Minibinder mutants against a DJ-1/PfpI family protein

The target is a DJ-1/PfpI family protein from Campylobacterales, possibly a single domain of it.

Target sequence: MARVCVPLAKGFEEIEAVSLIDVMRRGGIDVVVAGVNEELVTGANGITLKADTDIKYVIADDLDMIVLPGGWDGTYALAENPTVQQLLKEMQAKEKIVGAICAAP

Starting binder: GWREKVREIRELIRRGEITALLFLYKIDKDGRQYPLVLAITTDGRLVVAAAEPDVSEDEVERRIFELQLEFARHLQ

This is the structural model for those sequences.
Amino acid sequence: MARVCVPLAKGFEEIEAVSLIDVMRRGGIDVVVAGVNEELVTGANGITLKADTDIKYVIADDLDMIVLPGGWDGTYALAENPTVQQLLKEMQAKEKIVGAICAAP
Amino acid sequence: GWREKVREIRELIRRGEITALLFLYKIDKDGRQYPLVLAITTDGRLVVAAAEPDVSEDEVERRIFELQLEFARHLQ
């Protein structure tokens, strides 16, 4: 069973995050939703999701892929967080997939 | 590479073994983004086709569109 992390930071795009999580889980993927220093993460449009865990407990070896949802503030918060950036670096070093749903810049 | 993975996904679609297609971007170690097709199989596997630099944007767009059409026809 493939395992995918979807990290959430305040300001994430709710449609993108929920669509990723829901579609992948319906397909039998083991999806871990990881909050960035928050268990309850509020998106750009005011919807709050409860994360399964915190990003600091997510280990690259356990994952096949990490997929970043969009949202200007959420994307920026992920880019600024050293723990997230270290995890992305480890995924790349282990040749695991780092993906994004939106071509945000 | 890209062509082999696209062919693999198409064959899985034809066999009814794909439950979902997601169209994402792969981010490489330099921060560059490339189109990526993520196929989810009926047995919970991921098959990934990520565009390579030697494939034109027009070819990537055409192949993605063809996969979308083929998957949509299979669902009917």

All structures and binding outcomes here are computed from modelled complexes, and none is measured.

Mutant 1. The binder changes Ile27→Val and Asp28→Asn are predicted to impair binding, so the starting design remains the incumbent, the best design so far. Both first-strand positions keep their backbone hydrogen bonds to target Gln92, and position 27 still pairs with target Val98. The shorter valine no longer reaches target Ala100, however, and binder Leu46 loses target Met65. Thinner hydrophobic packing is a plausible cause, though Asn28 may contribute.

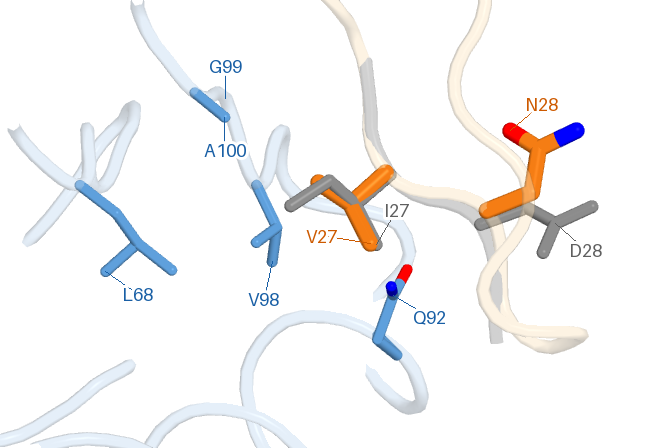
Ile27→Val and Asp28→Asn near target Gln92, Val98 and Ala100, with old side chains in gray, new ones in orange and target residues in blue. Dashes in these pictures mark polar contacts in a single prediction; the text counts only contacts that most of the models share.

Mutant 2. With Tyr25→Asp and Val48→Pro, the modelled interaction is about as strong as before, and neither change is kept. Asp25 preserves the backbone hydrogen bond to target Ala100 but gives up the tyrosine's contacts with Cys102 and Ala103. On the third strand, Pro48 meets target Ile97, where valine had no steady contact. Binder Leu36 also reaches Ile97, and binder Ile40 reaches target Val23. The losses and gains may cancel.

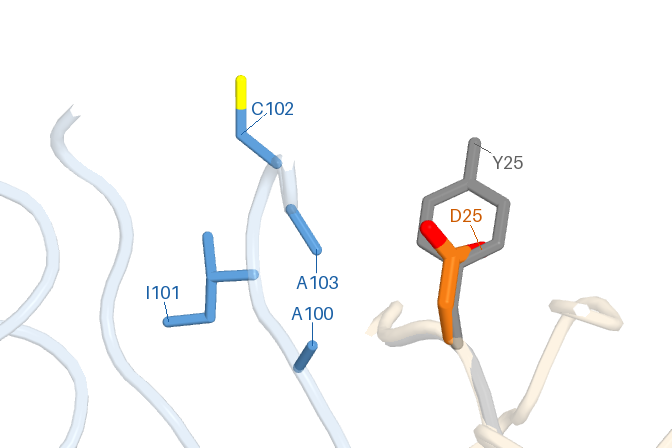
Tyr25→Asp beside target Ala100, Ile101, Cys102 and Ala103.

Mutant 3. Leu24→Phe with Gln33→Glu scores far below the incumbent. Phe24 retains the leucine's target partners, Val67 and Ile101, and adds Leu20, Met24 and Met65. On the second strand, Glu33 only grazes target Ala103 and loses the hydrogen bond to the Ala104 backbone, perhaps because a carboxylate cannot donate one as an amide can. Binder Leu46 also leaves target Met65. Either change could be responsible, but the ring's wider reach does not rescue the pair.

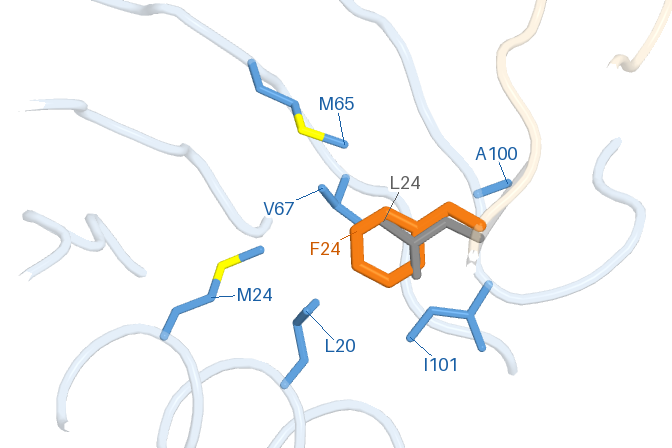
Leu24→Phe among target Leu20, Met24, Met65, Val67 and Ile101.

Mutant 4. A large predicted loss follows Leu24→Lys and Tyr25→Trp. The binder can no longer be placed reliably on the target, so the new contacts are unknown. In the incumbent, Leu24 lies against target Val67 and Ile101, where burying a lysine's charge would probably be costly. Tryptophan may also fit poorly beside target Cys102 and Ala103.

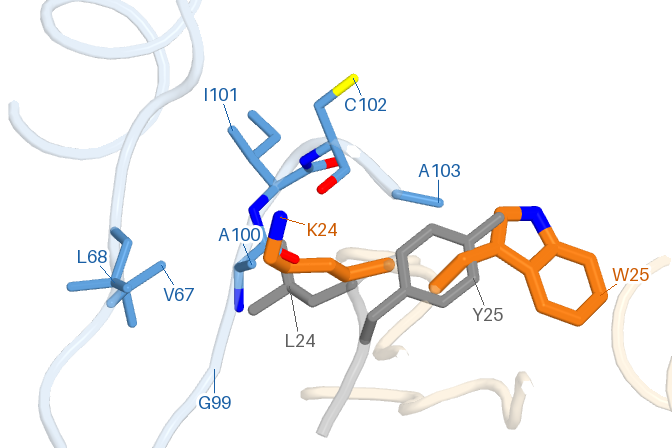
Leu24→Lys and Tyr25→Trp, with the mutant laid onto the earlier design's pose, near target Val67, Ile101, Cys102 and Ala103.

Mutant 5. Ile27→Ser and Lys29→Val are expected to hurt binding badly, and the model settles on no trustworthy complex. Ile27 normally covers target Val98 and Ala100, while Lys29, in the following loop, rests against target Gln92. A small, polar serine would leave those nonpolar residues less covered, and a branched valine might suit the loop poorly. Their separate effects are unknown.

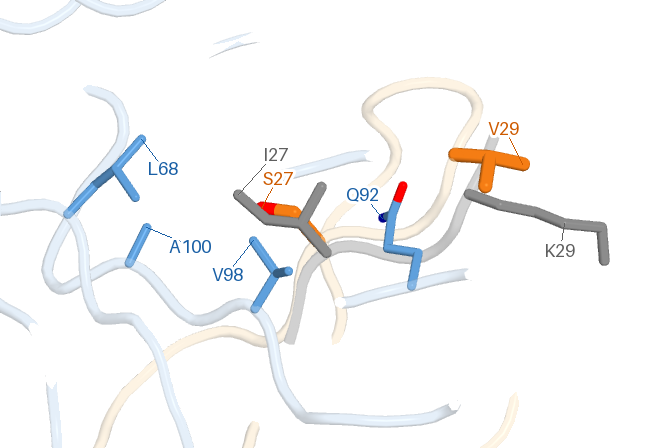
Ile27→Ser and Lys29→Val near target Gln92, Val98 and Ala100.

Mutant 6. Lys29→Ser and Arg45→Lys leave predicted binding essentially unchanged, and the incumbent stays. Ser29 makes only slight contact with target Gln92, where the lysine leaned on it. At position 45, on the third strand, either basic residue merely brushes target Ile29. Neither original side chain seems essential, which suggests that the long lysine at 29 contributes little.

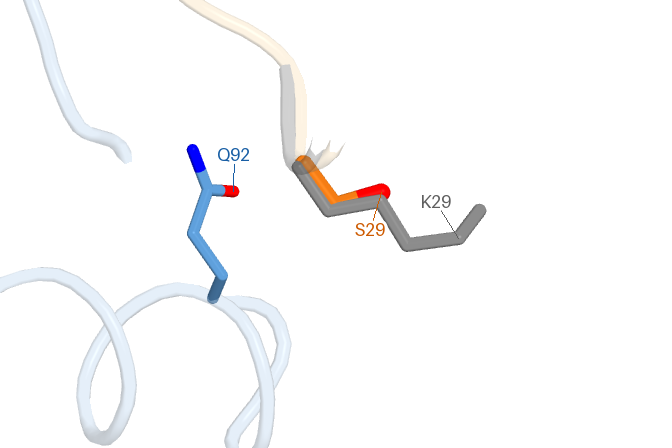
Lys29→Ser next to target Gln92.

Mutant 7. The modelled interaction gets much weaker with Tyr25→Phe and Asp28→Glu. Phe25 holds the backbone bond to target Ala100 and the contact with Cys102, but misses Ala103. The larger disturbance is at target Gln92, which loses its backbone hydrogen bonds from binder positions 27 and 28 and its contact with Lys29. New contacts, binder Ile27 with target Thr75 and binder Gln33 with target Trp72, suggest that this end of the binder shifts. Since mutant 2 tolerates losing the whole ring at 25, Glu28 is the likelier cause, though it is not tested alone.

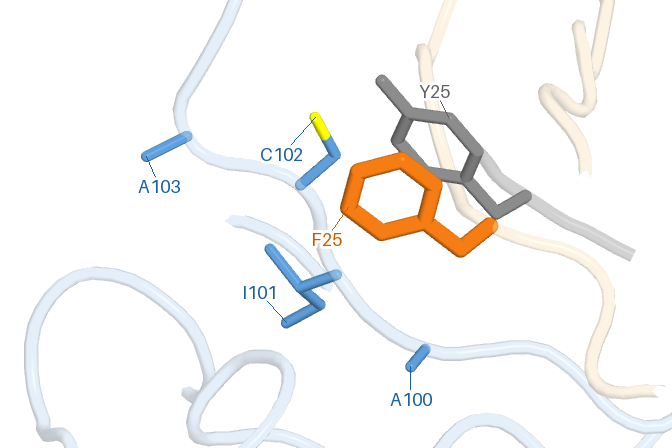
Tyr25→Phe alongside target Ala100, Cys102 and Ala103.

Mutant 8. Tyr25→Ile and Leu38→Phe are predicted to impair binding severely, leaving no dependable bound arrangement to inspect. In the incumbent, Tyr25 pairs with the backbone of target Ala100, and Leu38, on the second strand, sits against target Met65. Isoleucine generally suits a strand, so crowding by the phenylalanine near Met65 is a reasonable guess, but Ile25 cannot be cleared.

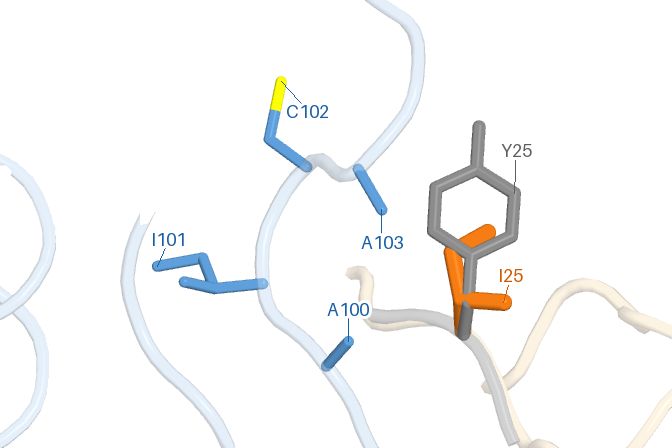
Tyr25→Ile by target Ala100, Ile101, Cys102 and Ala103.

Mutant 9. Leu22→Trp with Leu24→Val brings a large predicted loss and an uncertain binding position. These first-strand leucines share a face, with Leu22 against target helix residue Val23 and Leu24 against target Val67 and Ile101. Tryptophan may be too bulky beside the helix, and valine may fall short of its partners. Replacements both larger and smaller than leucine at 24 have now accompanied steep losses, which hints at a need for a close fit.

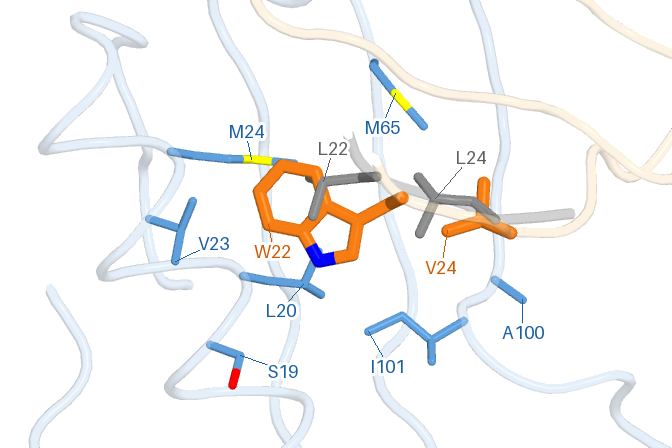
Leu22→Trp and Leu24→Val near target Leu20, Val23, Met24 and Ile101.

Mutant 10. The pair Gln33→Lys and Leu38→Trp scores far below the incumbent, with no credible placement on the target. Lysine replaces the amide that hydrogen-bonds to the backbone of target Ala104, and tryptophan puts a double ring where leucine meets target Met65. As in mutant 8, an aromatic residue at 38 may need more room than exists, although Lys33 could share the blame.

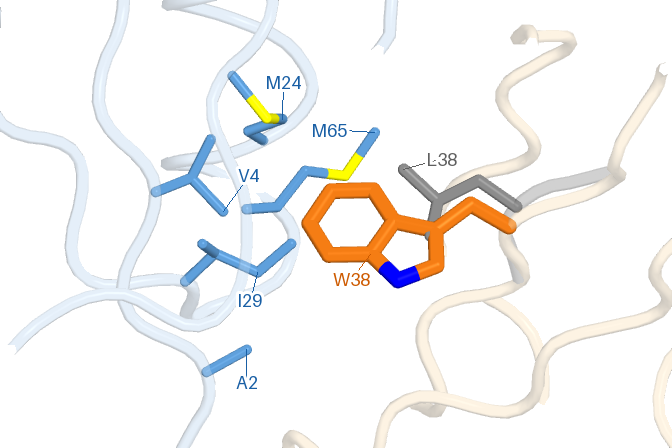
Leu38→Trp among target Ala2, Val4, Met24, Ile29 and Met65.

Mutant 11. Val48→Pro and Phe65→Arg are predicted to improve binding, and both pass into a new incumbent. Pro48 again gains the contact with target Ile97 that valine lacked, and binder Leu22 now reaches target Met24 as well as Val23. Position 65, in the binder's second helix, has no steady target contact with either side chain. The proline's nonpolar ring against Ile97 is the more visible explanation, but an indirect effect of Arg65 is possible.

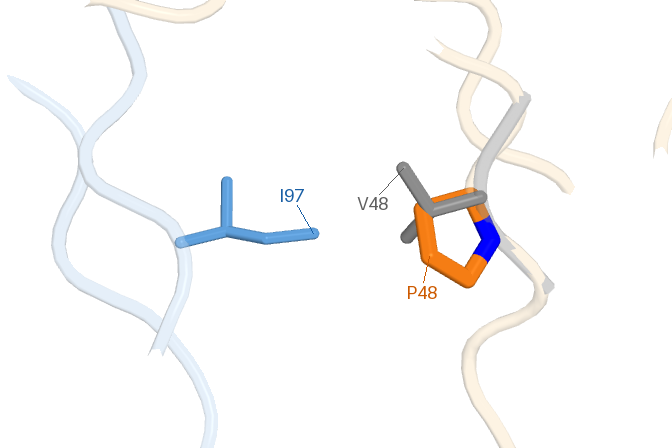
Val48→Pro beside target Ile97.

Mutant 12. Leu38→Ala and Leu46→Arg make the modelled interaction far weaker, and the bound position becomes unreliable. Both leucines lie against target Met65 in the incumbent, and Leu46, on the third strand, also covers target Ala2 and Ile29. Alanine probably leaves a gap, while arginine brings charge into a hydrophobic patch. Taken with the aromatic mutants, this suggests that position 38 needs a medium-sized side chain.

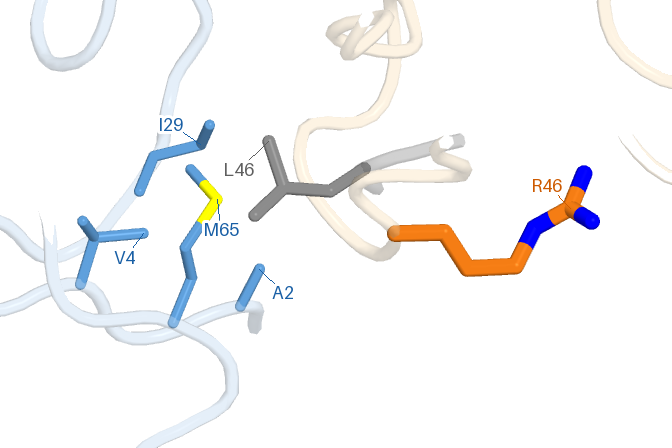
Leu46→Arg near target Ala2, Val4, Ile29 and Met65.

Mutant 13. Leu24→Tyr together with Thr41→Asn is expected to hurt binding greatly. No convincing complex emerges. Thr41, on the second strand, only skims target Gly27, whereas Leu24 is well engaged with target Val67 and Ile101. A large ring with a polar hydroxyl at that nonpolar site is therefore the stronger suspect, in line with the other replacements at 24, though asparagine could also unsettle its strand.

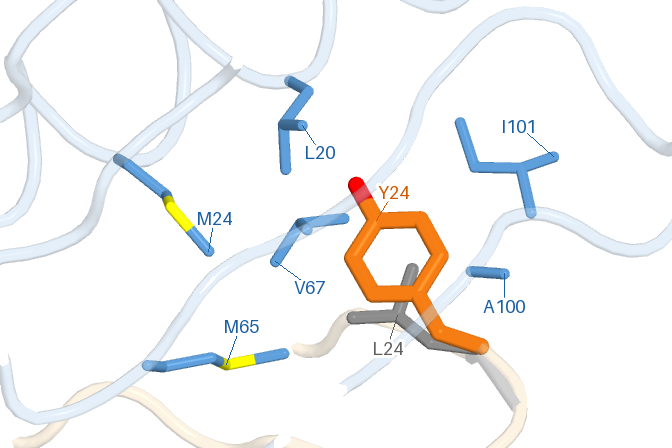
Leu24→Tyr among target Leu20, Met24, Met65, Val67 and Ile101.

Mutant 14. The changes Leu36→Ile and Pro48→Ala give a predicted loss. Leu36, on the second strand, makes only faint contact with target Met65 and Ile97, and isoleucine sits more firmly on Ile97. Meanwhile Ala48 nearly loses hold of that same residue. Contact from position 36 apparently does not replace the proline's, which supports a role for Pro48 without isolating it.

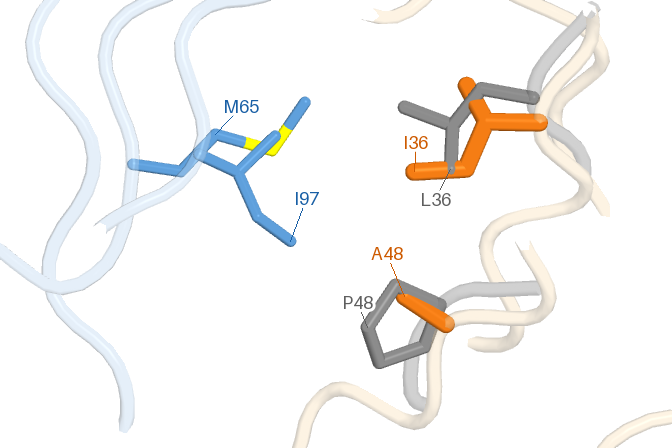
Leu36→Ile and Pro48→Ala near target Met65 and Ile97.

Mutant 15. Lys5→Arg and Lys26→Asp are predicted to impair binding. Position 5, in the first helix, has no steady target contact before or after. Lys26 lightly touches target Ile97, Val98 and Gly99, and aspartate keeps only the first two, while binder Leu24 loses target Val67. Aspartate is short and generally unfavorable in strands, so it may disturb the first strand, but the contacts explain this result only partly.

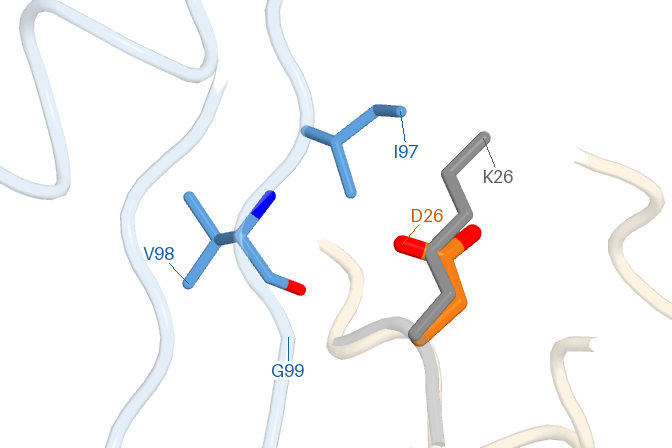
Lys26→Asp along target Ile97, Val98 and Gly99.

Mutant 16. The modelled interaction gets stronger with Tyr34→Trp and Gly44→Ala, and the incumbent takes on both. Ala44, on the third strand, keeps the glycine's backbone hydrogen bond to target Ala2 and adds contact with target Gly28. Its methyl group plausibly fills a small space against that loop. Neither aromatic residue at 34, on the second strand, contacts the target steadily, so any contribution from Trp34 is probably indirect.

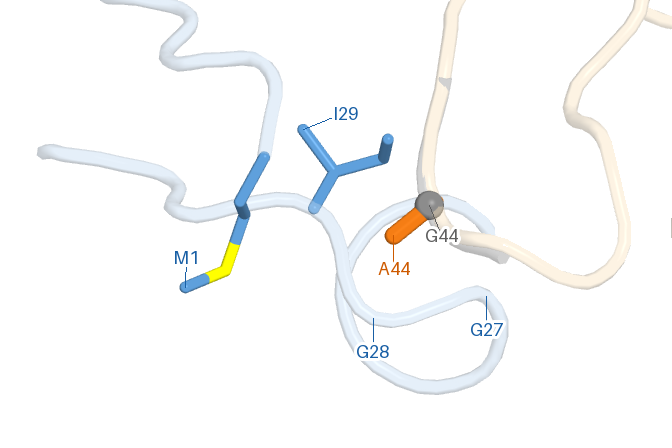
Gly44→Ala next to target Met1, Gly27, Gly28 and Ile29.

Mutant 17. Ile27→Tyr with Asp28→Ser scores below the incumbent. The backbone bonds to target Gln92 and Val98 survive, and the tyrosine covers target Gly99 in addition to Val98 and Ala100. Binder Lys26 also settles against target Ile97, and binder Gln33 gains a hydrogen bond to the target's Cys102 backbone. These added contacts do not explain the loss. Possibly the ring fits less comfortably, or the aspartate helps shape the adjacent turn.

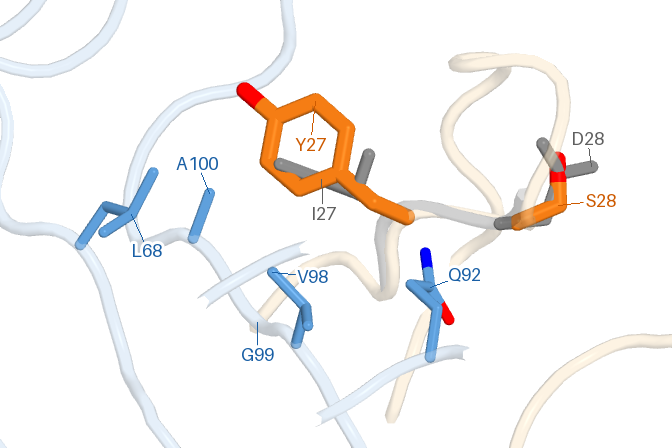
Ile27→Tyr and Asp28→Ser by target Gln92, Val98, Gly99 and Ala100.

Mutant 18. Leu22→Phe and Leu46→Glu are expected to hurt binding. Phe22 extends along the target helix, adding Ser19 and Leu20 to Val23 and Met24. Glu46 keeps target Ile29 but loses Ala2 and Met65, and brings its negative charge close to target Asp64. Binder Ala44 loses its backbone bond to Ala2, and binder Ile27 and Ile40 lose target Ala100 and Met24, respectively. Repulsion and lost hydrophobic cover at 46 likely outweigh any benefit from the ring.

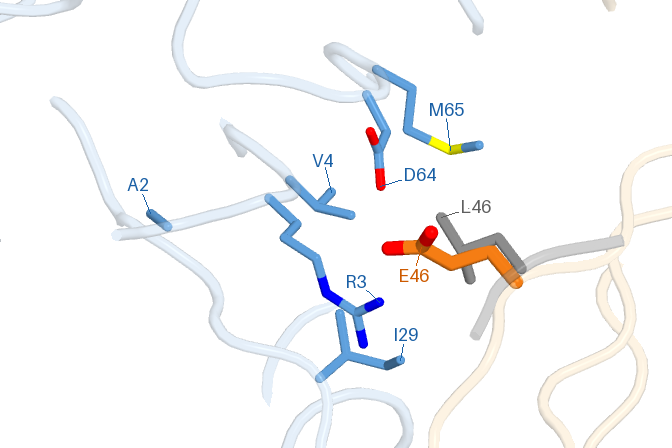
Leu46→Glu near target Ala2, Ile29, Asp64 and Met65.

Mutant 19. Ala20→Val and Leu22→Met make no appreciable difference to predicted binding and are not retained. Val20, on the first strand, turns a glancing contact with target Val23 into a firm one. Met22 keeps target Val23 and Met24 and adds Leu20. This edge of the interface seems to accept modestly different nonpolar side chains without rewarding the extra reach.

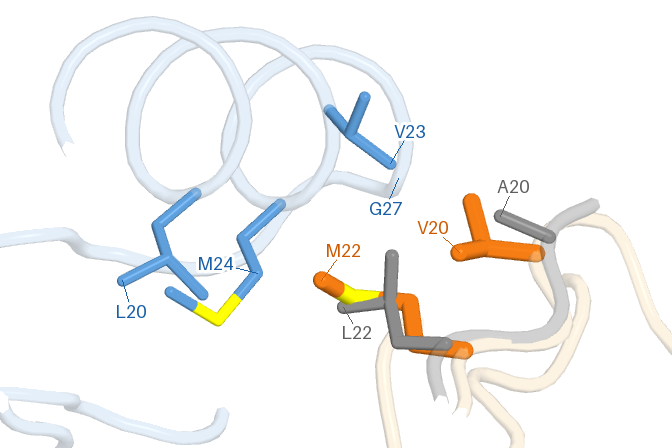
Leu22→Met and Ala20→Val beside target Leu20, Val23, Met24 and Gly27.

The best design overall is mutant 16, which carries Tyr34→Trp, Gly44→Ala, Val48→Pro and Phe65→Arg. It is predicted to bind better than the starting design, and its interface is modelled with confidence.

Final binder: GWREKVREIRELIRRGEITALLFLYKIDKDGRQWPLVLAITTDARLVPAAAEPDVSEDEVERRIRELQLEFARHLQ

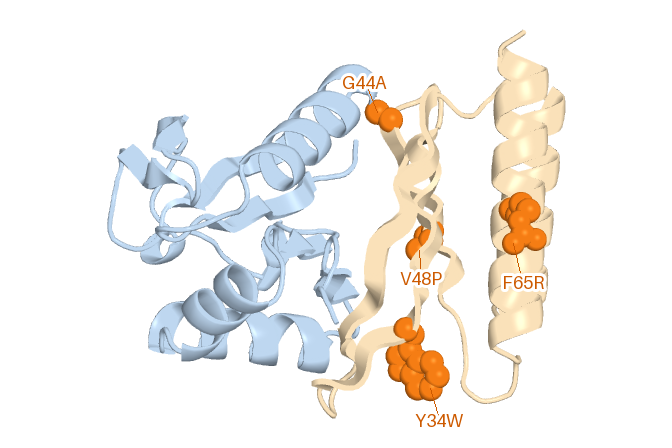
The whole final complex, with the target in pale blue, the binder in pale orange and side chains that differ from the start as orange spheres.

For this target, the predictions favor a binder that pairs a strand with the target's backbone and covers the neighboring hydrophobic surface with aliphatic side chains. Binder positions 25 and 27 pair with target Ala100 and Val98, positions 27 and 28 bond through their backbones to target Gln92, and position 44 bonds to target Ala2. Every mutant changes two residues, so preferences at single positions remain inferences.

The favored side chains are leucine at 24 for target Val67 and Ile101, isoleucine at 27 for Val98 and Ala100, leucine at 38 for Met65, and leucine at 46 for Ala2, Ile29 and Met65. Ile40, never varied, covers target Val23, Met24, Gly27 and Ile29, and leucine or methionine at 22 suits the same target helix. Small nonpolar additions accompany the predicted gains, with alanine at 44 against target Gly28 and proline at 48 against target Ile97. Asp28 and Gln33 are worth keeping, since every mutant replacing either scores lower, while positions 20, 29 and 45 appear more forgiving.

The predictions argue against aromatic rings at 24, 27 and 38, shorter side chains at those same positions, and charge at 24 or 46, including an acid near target Asp64. They favor a close fit with intact backbone bonds over simply touching more of the target.